# Fitting a minibinder to a flavodoxin family protein

The starting design is a 65-residue minibinder with three helices, set against a flavodoxin family protein from Alphaproteobacteria.

Target sequence: MKRLLIIHHSMTDGTRQMGQAALEGAMGESNIAVAGMHAAETSAEDLLESDGYIFATPENLASMAGVMKDFFDRCYYPLLDQIQGRPYATQTPEAIAAPKTISTADLARCHELGAAFAAGLTAGIF

Starting design: QKDLSVEERKEFFKKVYKKSKMSPEEFVSLWLGGGFKGAKNIEETVEALSELFPDVDVDEYARRR

This is the structural model for those sequences.
């Protein structure tokens, strides 16, 4: 059974809502184990046990939040030789100059991404 | 290590697209244009999506990866 890990970096509304929407979408797939975790609480073992990852962040990787950057520096990059090639996705809302506000459309897109990614992992598309 | 054929990929994408609320462009963008990374055998995916969505410039999205 494939395992999907969804990693977010905020305890507030923003990336938590995005991560939760993706989790709910992924849970619609019947032959997959899905878990959501905060980046600060995600360990190297969690990555090694998972077949794919969704990084729930409103920013692209070049401007990613410090908590998510710390997670990558601590866990992801040191394990790269072992997890290289495992599929992943990032959830980025449309770029906005104003403060980030997660719309119903953004959450629907996160849900669609989670469902599609879970289906792809199960079907072996990746 | 089984790689899916172009036809198997088409059937997969057809089923997933039918359940989605995305436009053809949004769907292709999700699968090729930066939504999903780490995927292999990209040429078969490009061919499958091109056959399903002939009005979308699938090769353009593939070049953005």
């Amino acid at each position: 059974m494939k395992r999907l890990l969804i990693i977010h970096h905020s305890m507030t509304d923003g990336t938590r809502q995005m991560g939760q929407a993706a989790l709910e979408g992924a849970m619609g797939e019947s032959n997959i184990a899905v878990a959501g975790m905060h980046a600060a609480e995600t360990s190297a073992e969690d990555l090694l046990e998972s077949d794919g990852y969704i990084f729930a962040t409103p920013e692209n990787l070049a401007s990613m939040a410090g908590v998510m950057k710390d997670f990558f520096d601590r866990c992801y990059y040191p394990l790269l030789d072992q997890i290289q090639g495992r599929p992943y996705a990032t959830q980025t809302p449309e770029a906005i100059a104003a403060p980030k506000t997660i719309s119903t459309a953004d959450l629907a897109r996160c849900h669609e991404l989670g469902a599609a990614f879970a289906a792809g992992l199960t079907a072996g598309i990746f | 290590q089984k790689d899916l054929s172009v036809e198997e990929r088409k059937e997969f994408f057809k089923k997933v697209y039918k359940k989605s609320k995305m436009s053809p462009e949004e769907f292709v963008s999700l699968w090729l244009g930066g939504g999903f990374k780490g995927a292999k055998n990209i040429e078969e995916t490009v061919e499958a999506l091109s056959e399903l969505f002939p009005d979308v410039d699938v090769d353009e999205y593939a070049r953005r990866r």

The binder covers a largely nonpolar surface formed by the target's last helix, the tail after it and a neighbouring strand. Binder residues Leu4, Arg9, Phe12 and Trp31 gather around target Ile125 in the tail, while binder Met22 and Leu30 meet target Glu112 and Leu113 on the helix. A binder loop lodges Phe36 between helix and strand and pairs the backbone of Lys37 with that of target Tyr88.

Each binding verdict comes from assessing a predicted interface, so structures and outcomes alike are computed, not measured. The reference is always the best design so far.

## F12L

Is F12L, in helix 1, predicted to be a poorer binder than the starting design?

Prediction: Yes, a poorer binder. Phe12 spans target Ala119, Gly120, Ala123 and Ile125, whereas leucine reaches only the last two. Small target residues leave a shallow surface that a broad ring probably covers better. Phe12 stays.

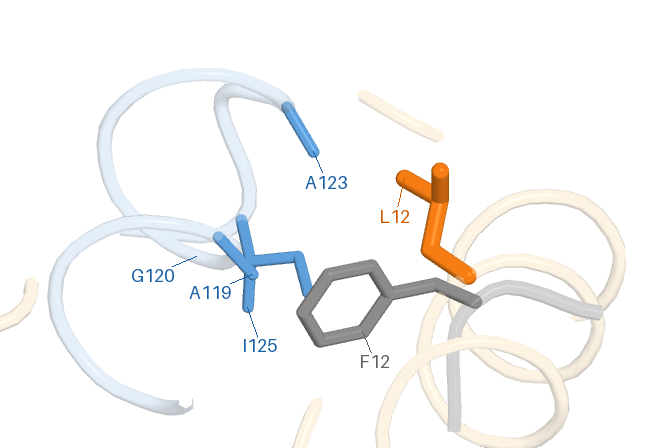
F12L beside target Ala119, Gly120, Ala123 and Ile125, with the old side chain gray, the new one orange and target residues blue. These views use one predicted model apiece and draw its polar contacts as dashes; only those that persist from model to model count as bonds in the text.

## K2P+K37G

Should we expect the loop mutant K2P+K37G to bind worse than the reference?

Prediction: No, it should bind better. Position 2 has no lasting target contact either way. Gly37 gives up lysine's packing against target Tyr88 but keeps the backbone hydrogen bond, and binder Gly35 gains one to target Thr90. Glycine may help the loop align with the strand, though neither substitution is tested alone. Both enter the reference.

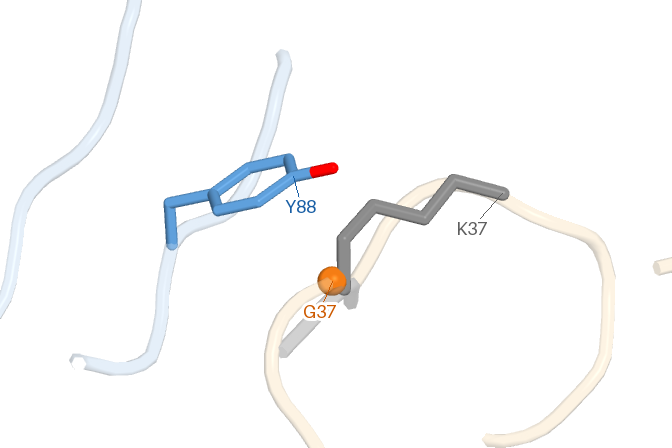
K37G beside target Tyr88.

## R9E+W31F

Is R9E+W31F, in helices 1 and 2, a predicted gain or loss for binding?

Prediction: Seemingly a large loss. Glu9 still touches target Ile125 but loses arginine's hydrogen bond to its backbone. Phe31 keeps tryptophan's contact with target Ala116 and lets go of Ile125 and Phe126. Loosening both holds on the tail may explain the drop, and the mutant is set aside.

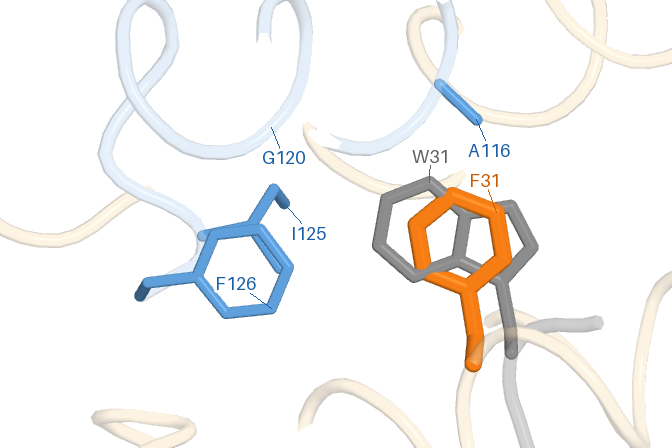
W31F among target Ala116, Gly120, Ile125 and Phe126.

## G35S+F36L

Is the loop mutant G35S+F36L modelled as a poorer binder than the reference?

Prediction: No, an equivalent binder. Ser35 preserves the backbone bond to target Thr90. Leu36 loses target Leu113 but retains Ala89, Phe117 and Phe126, suggesting that a smaller hydrophobic side chain can serve this pocket. The reference stands.

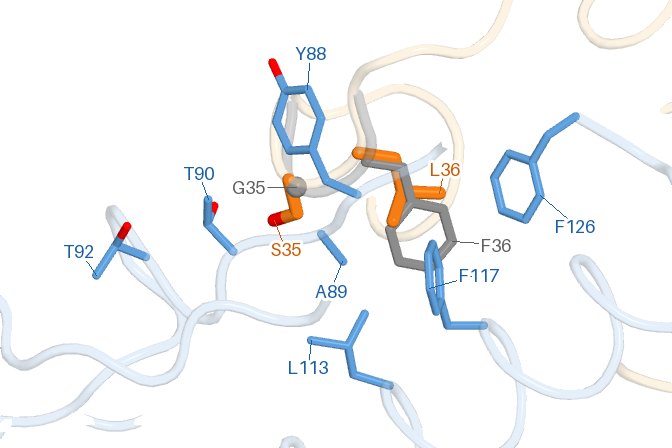
G35S+F36L near target Ala89, Thr90, Leu113, Phe117 and Phe126.

## L4T

Would L4T, in the binder's opening loop, be expected to bind worse?

Prediction: Yes, worse than the reference. Leu4 rests against target Ile125, while threonine only grazes Ala123, Gly124 and Ile125. The shorter, more polar side chain probably covers this nonpolar tail less well, so Leu4 is kept.

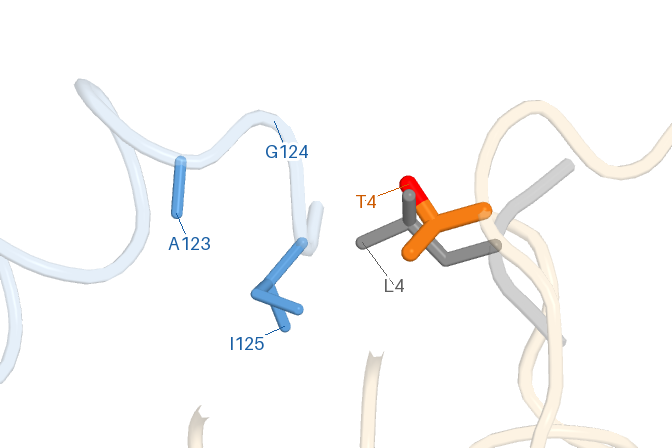
L4T beside target Ala123, Gly124 and Ile125.

## F13V+S20I

Does F13V+S20I, in helix 1 and the following loop, raise or lower predicted binding?

Prediction: It appears to lower it sharply. In the reference, Phe13 merely brushes target Ile125, and Ser20 does likewise with target Glu112. The mutant cannot be placed reliably and is dropped. Such faint contacts do not explain the result, although a disturbed binder fold is possible.

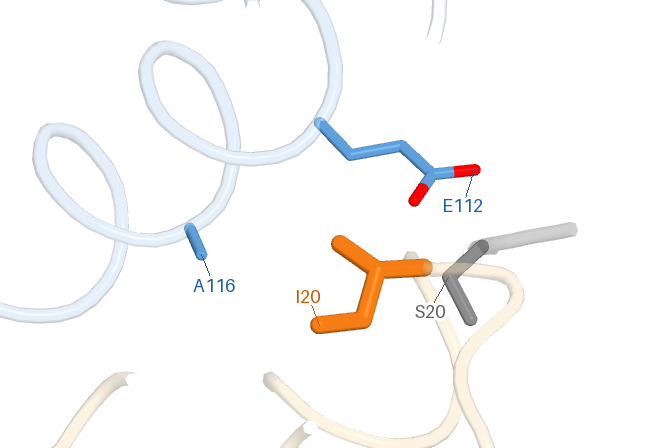
S20I with target Glu112 and Ala116.

## G37N+K40F

Is G37N+K40F, in helix 3 and the preceding loop, a poorer binder by prediction?

Prediction: No, a comparable one. Asn37 keeps the backbone bond to target Tyr88 and adds packing there. Phe40 exchanges lysine's backbone bond to target Phe126 for packing. Binder Pro2 also settles against the tail, while Arg9 stops packing there. These changes may offset each other, and neither substitution is kept.

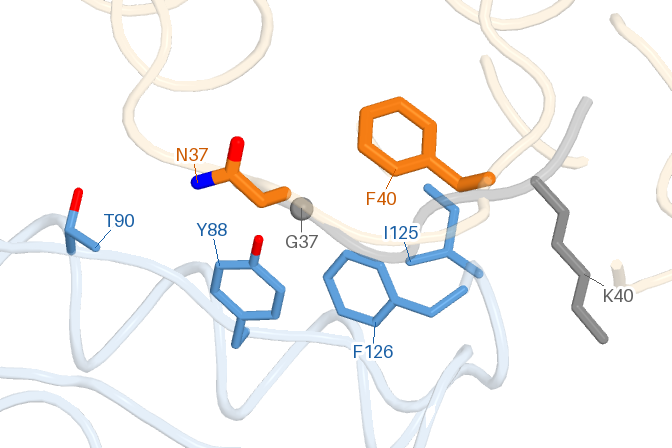
G37N+K40F near target Tyr88, Thr90, Ile125 and Phe126.

## E26R

Should we expect E26R, in helix 2, to bind worse than the reference?

Prediction: Yes, it should bind worse. Glu26 forms a salt bridge with target Arg109. Arg26 bridges to target Glu112 instead, but also lies against Arg109, bringing two positive charges together. Repulsion is a plausible cause, and Glu26 remains.

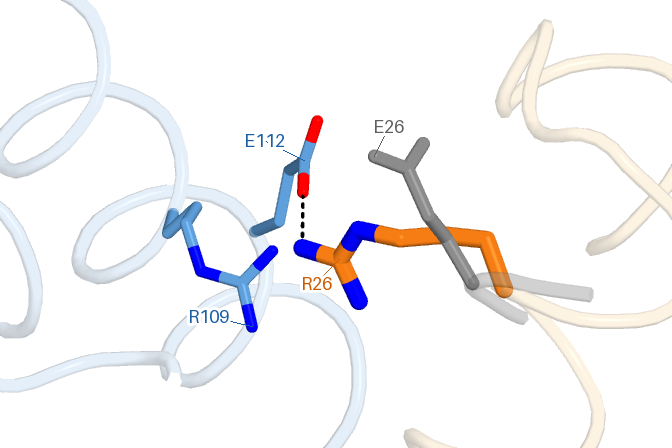
E26R with target Arg109 and Glu112.

## L4A+F36K

Would you call the loop substitutions L4A+F36K a predicted gain or loss for binding?

Prediction: Seemingly a heavy loss. In the reference, Leu4 touches target Ile125, and Phe36 sits among target Ala89, Leu113, Phe117 and Phe126. The mutant has no dependable placement and is discarded. Alanine shortens a hydrophobic side chain and lysine offers a charge to an oily pocket, so either or both could be responsible.

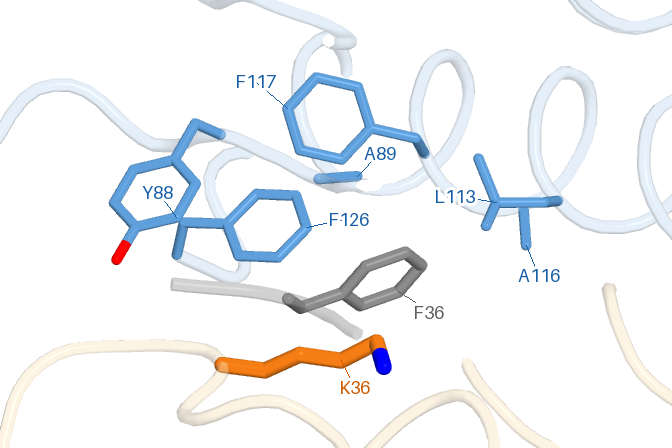
F36K, laid onto the reference pose, with target Ala89, Leu113, Phe117 and Phe126.

## E26K

Is E26K, in helix 2, predicted to be a poorer binder than the reference?

Prediction: No, an equivalent binder. Lys26 trades the salt bridge with target Arg109 for one with Glu112, without the close approach of like charges seen with Arg26. This suggests that arginine's difficulty is crowding Arg109, and that positive charge itself is acceptable. The reference keeps Glu26.

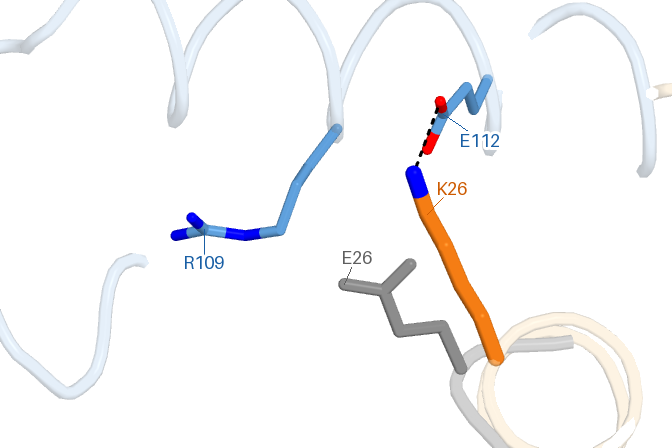
E26K with target Arg109 and Glu112.

## F12R+W31F

Should F12R+W31F, in helices 1 and 2, have weaker predicted binding?

Prediction: No, about the same as the reference. The binder shifts, and Arg12 replaces most of phenylalanine's packing with a hydrogen bond to the backbone of target Ala123, still touching Ile125. Phe31 leaves target Ala116 and meets Gly120, Ile125 and Phe126, while binder Leu4 and Arg9 release the tail. Unlike in R9E+W31F, the smaller ring still reaches the tail, perhaps thanks to the shift. The reference is unchanged.

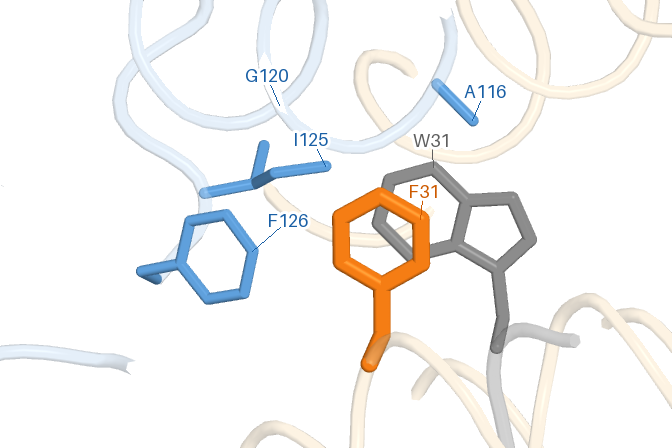
W31F among target Ala116, Gly120, Ile125 and Phe126.

## R9Q

Is R9Q, in helix 1, a gain or a loss for modelled binding?

Prediction: Seemingly neither; a wash. Gln9 loses the hydrogen bond to the backbone of target Ile125 but keeps the packing. That bond looks dispensable, so the R9E+W31F result more likely reflects the negative charge, the smaller ring or their combination. Arg9 stays.

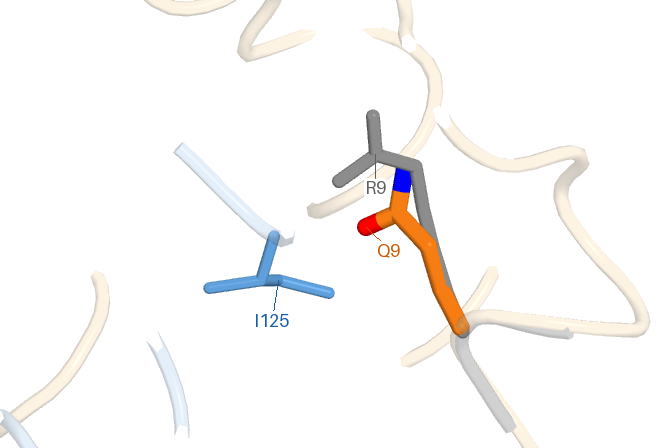
R9Q beside target Ile125.

## Q1S

Is Q1S, at the binder's amino terminus, expected to be a poorer binder?

Prediction: No, it is a better binder. Gln1 hardly reaches target Gly124, whereas Ser1 forms a backbone-to-backbone hydrogen bond with it. The smaller side chain may let the main chain approach the tail more closely. Q1S joins the reference.

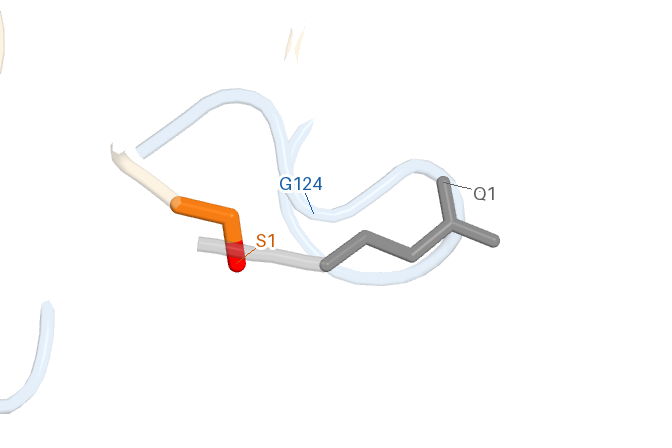
Q1S beside target Gly124, with the old binder laid onto the new pose.

## L30M+G37S

Would you expect L30M+G37S, in helix 2 and the following loop, to bind worse?

Prediction: Yes, worse than the reference. Met30 keeps target Leu113 and adds Ala116, while Ser37 adds packing and further hydrogen bonding at target Tyr88. These local gains do not explain the decline. Binder Ser1 loses its bond to target Gly124, which may contribute. Neither substitution is retained.

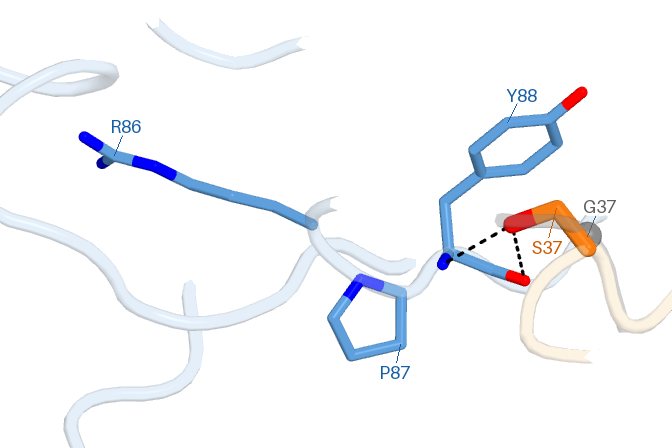
G37S beside target Arg86, Pro87 and Tyr88.

## G35Q+G37V

Does the loop mutant G35Q+G37V gain or lose predicted binding?

Prediction: Apparently neither. Both positions keep their backbone bonds to the strand, with Gln35 now touching target Leu113 and Val37 resting against Tyr88. Binder Arg9 loses its packing and Ser1 again loses its bond, so that bond alone does not seem to decide the outcome. The reference holds.

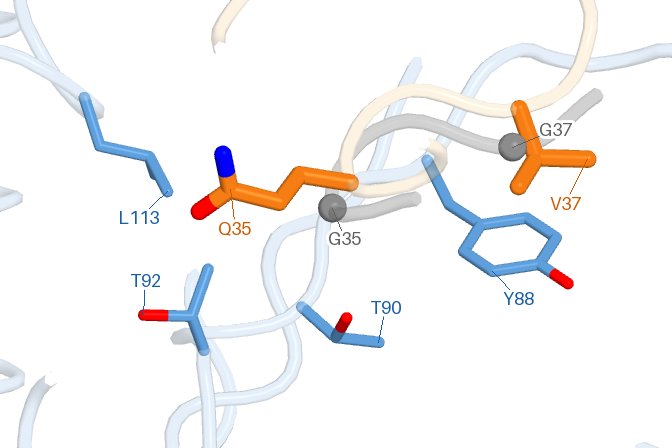
G35Q+G37V near target Tyr88, Thr90, Thr92 and Leu113.

## G34F+G38S

Is the loop mutant G34F+G38S predicted to be a poorer binder than the reference?

Prediction: No, a better binder. Gly34 only skims target Thr90, but Phe34 occupies the pocket of Ala89, Leu113, Ala116, Phe117 and Phe126. The pose shifts: binder Phe36, the previous occupant, now lies against target Ile125 and Phe126, and binder Gly35 moves its backbone bond from target Thr90 to Tyr88. Binder Ser1 and Lys21 lose their hydrogen bonds to the target.

Position 38 goes from grazing target Gly85 through Tyr88 to grazing Phe126. Broader aromatic coverage plausibly explains the gain, but neither substitution is isolated. Both are carried forward.

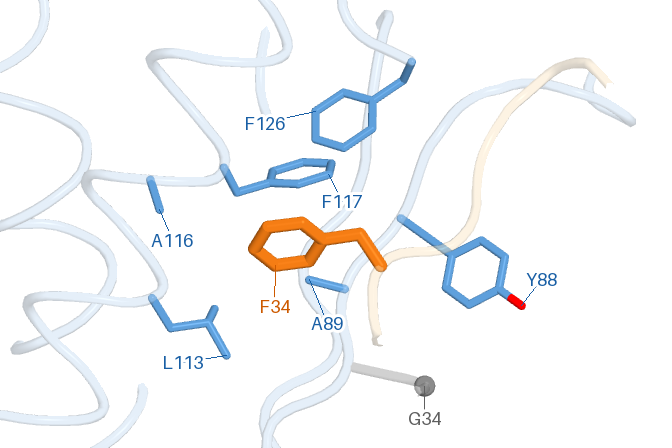
G34F among target Ala89, Leu113, Ala116, Phe117 and Phe126, with the old binder laid onto the new pose.

## What this target wants

The best design overall is Q1S+K2P+G34F+K37G+G38S. It is predicted to bind far better than the start, and its interface is modelled with confidence.

Final design: SPDLSVEERKEFFKKVYKKSKMSPEEFVSLWLGFGFGSAKNIEETVEALSELFPDVDVDEYARRR

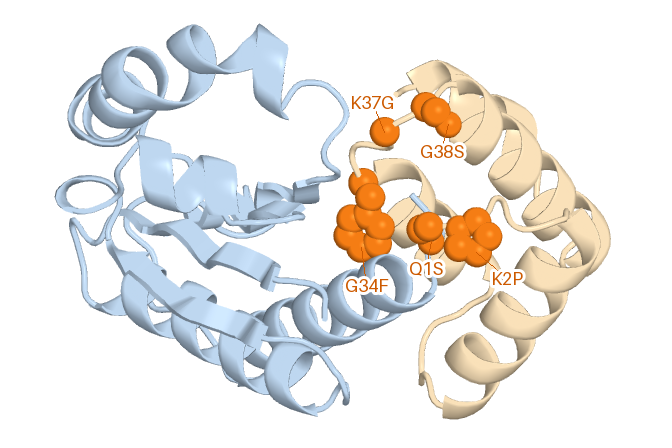
The final complex, with the target pale blue, the binder pale orange and side chains that differ from the start as orange spheres.

The predictions favor large hydrophobic side chains across the target's last helix and tail. On the binder, Phe34 fills the pocket between helix and strand, Phe12 and Trp31 cover the helix's small residues, and Leu30 meets target Leu113. Binder Leu4, Arg9, Phe13 and Phe36 help enclose target Ile125.

They also favor a loop that pairs with exposed backbone, here binder Gly35 with target Tyr88 and binder Gly37 with target Phe126. Glycine suits both positions, although the earlier pose accepts several alternatives, as well as glutamine at binder position 9 and lysine at 26.

The predictions disfavor trimming binder Leu4 or Phe12 and placing arginine against target Arg109. Evidence from paired substitutions also warns against lysine in the hydrophobic pocket, R9E with W31F, F13V with S20I, and L30M with G37S. Because local gains can coincide with losses elsewhere, each substitution is best judged across the whole interface.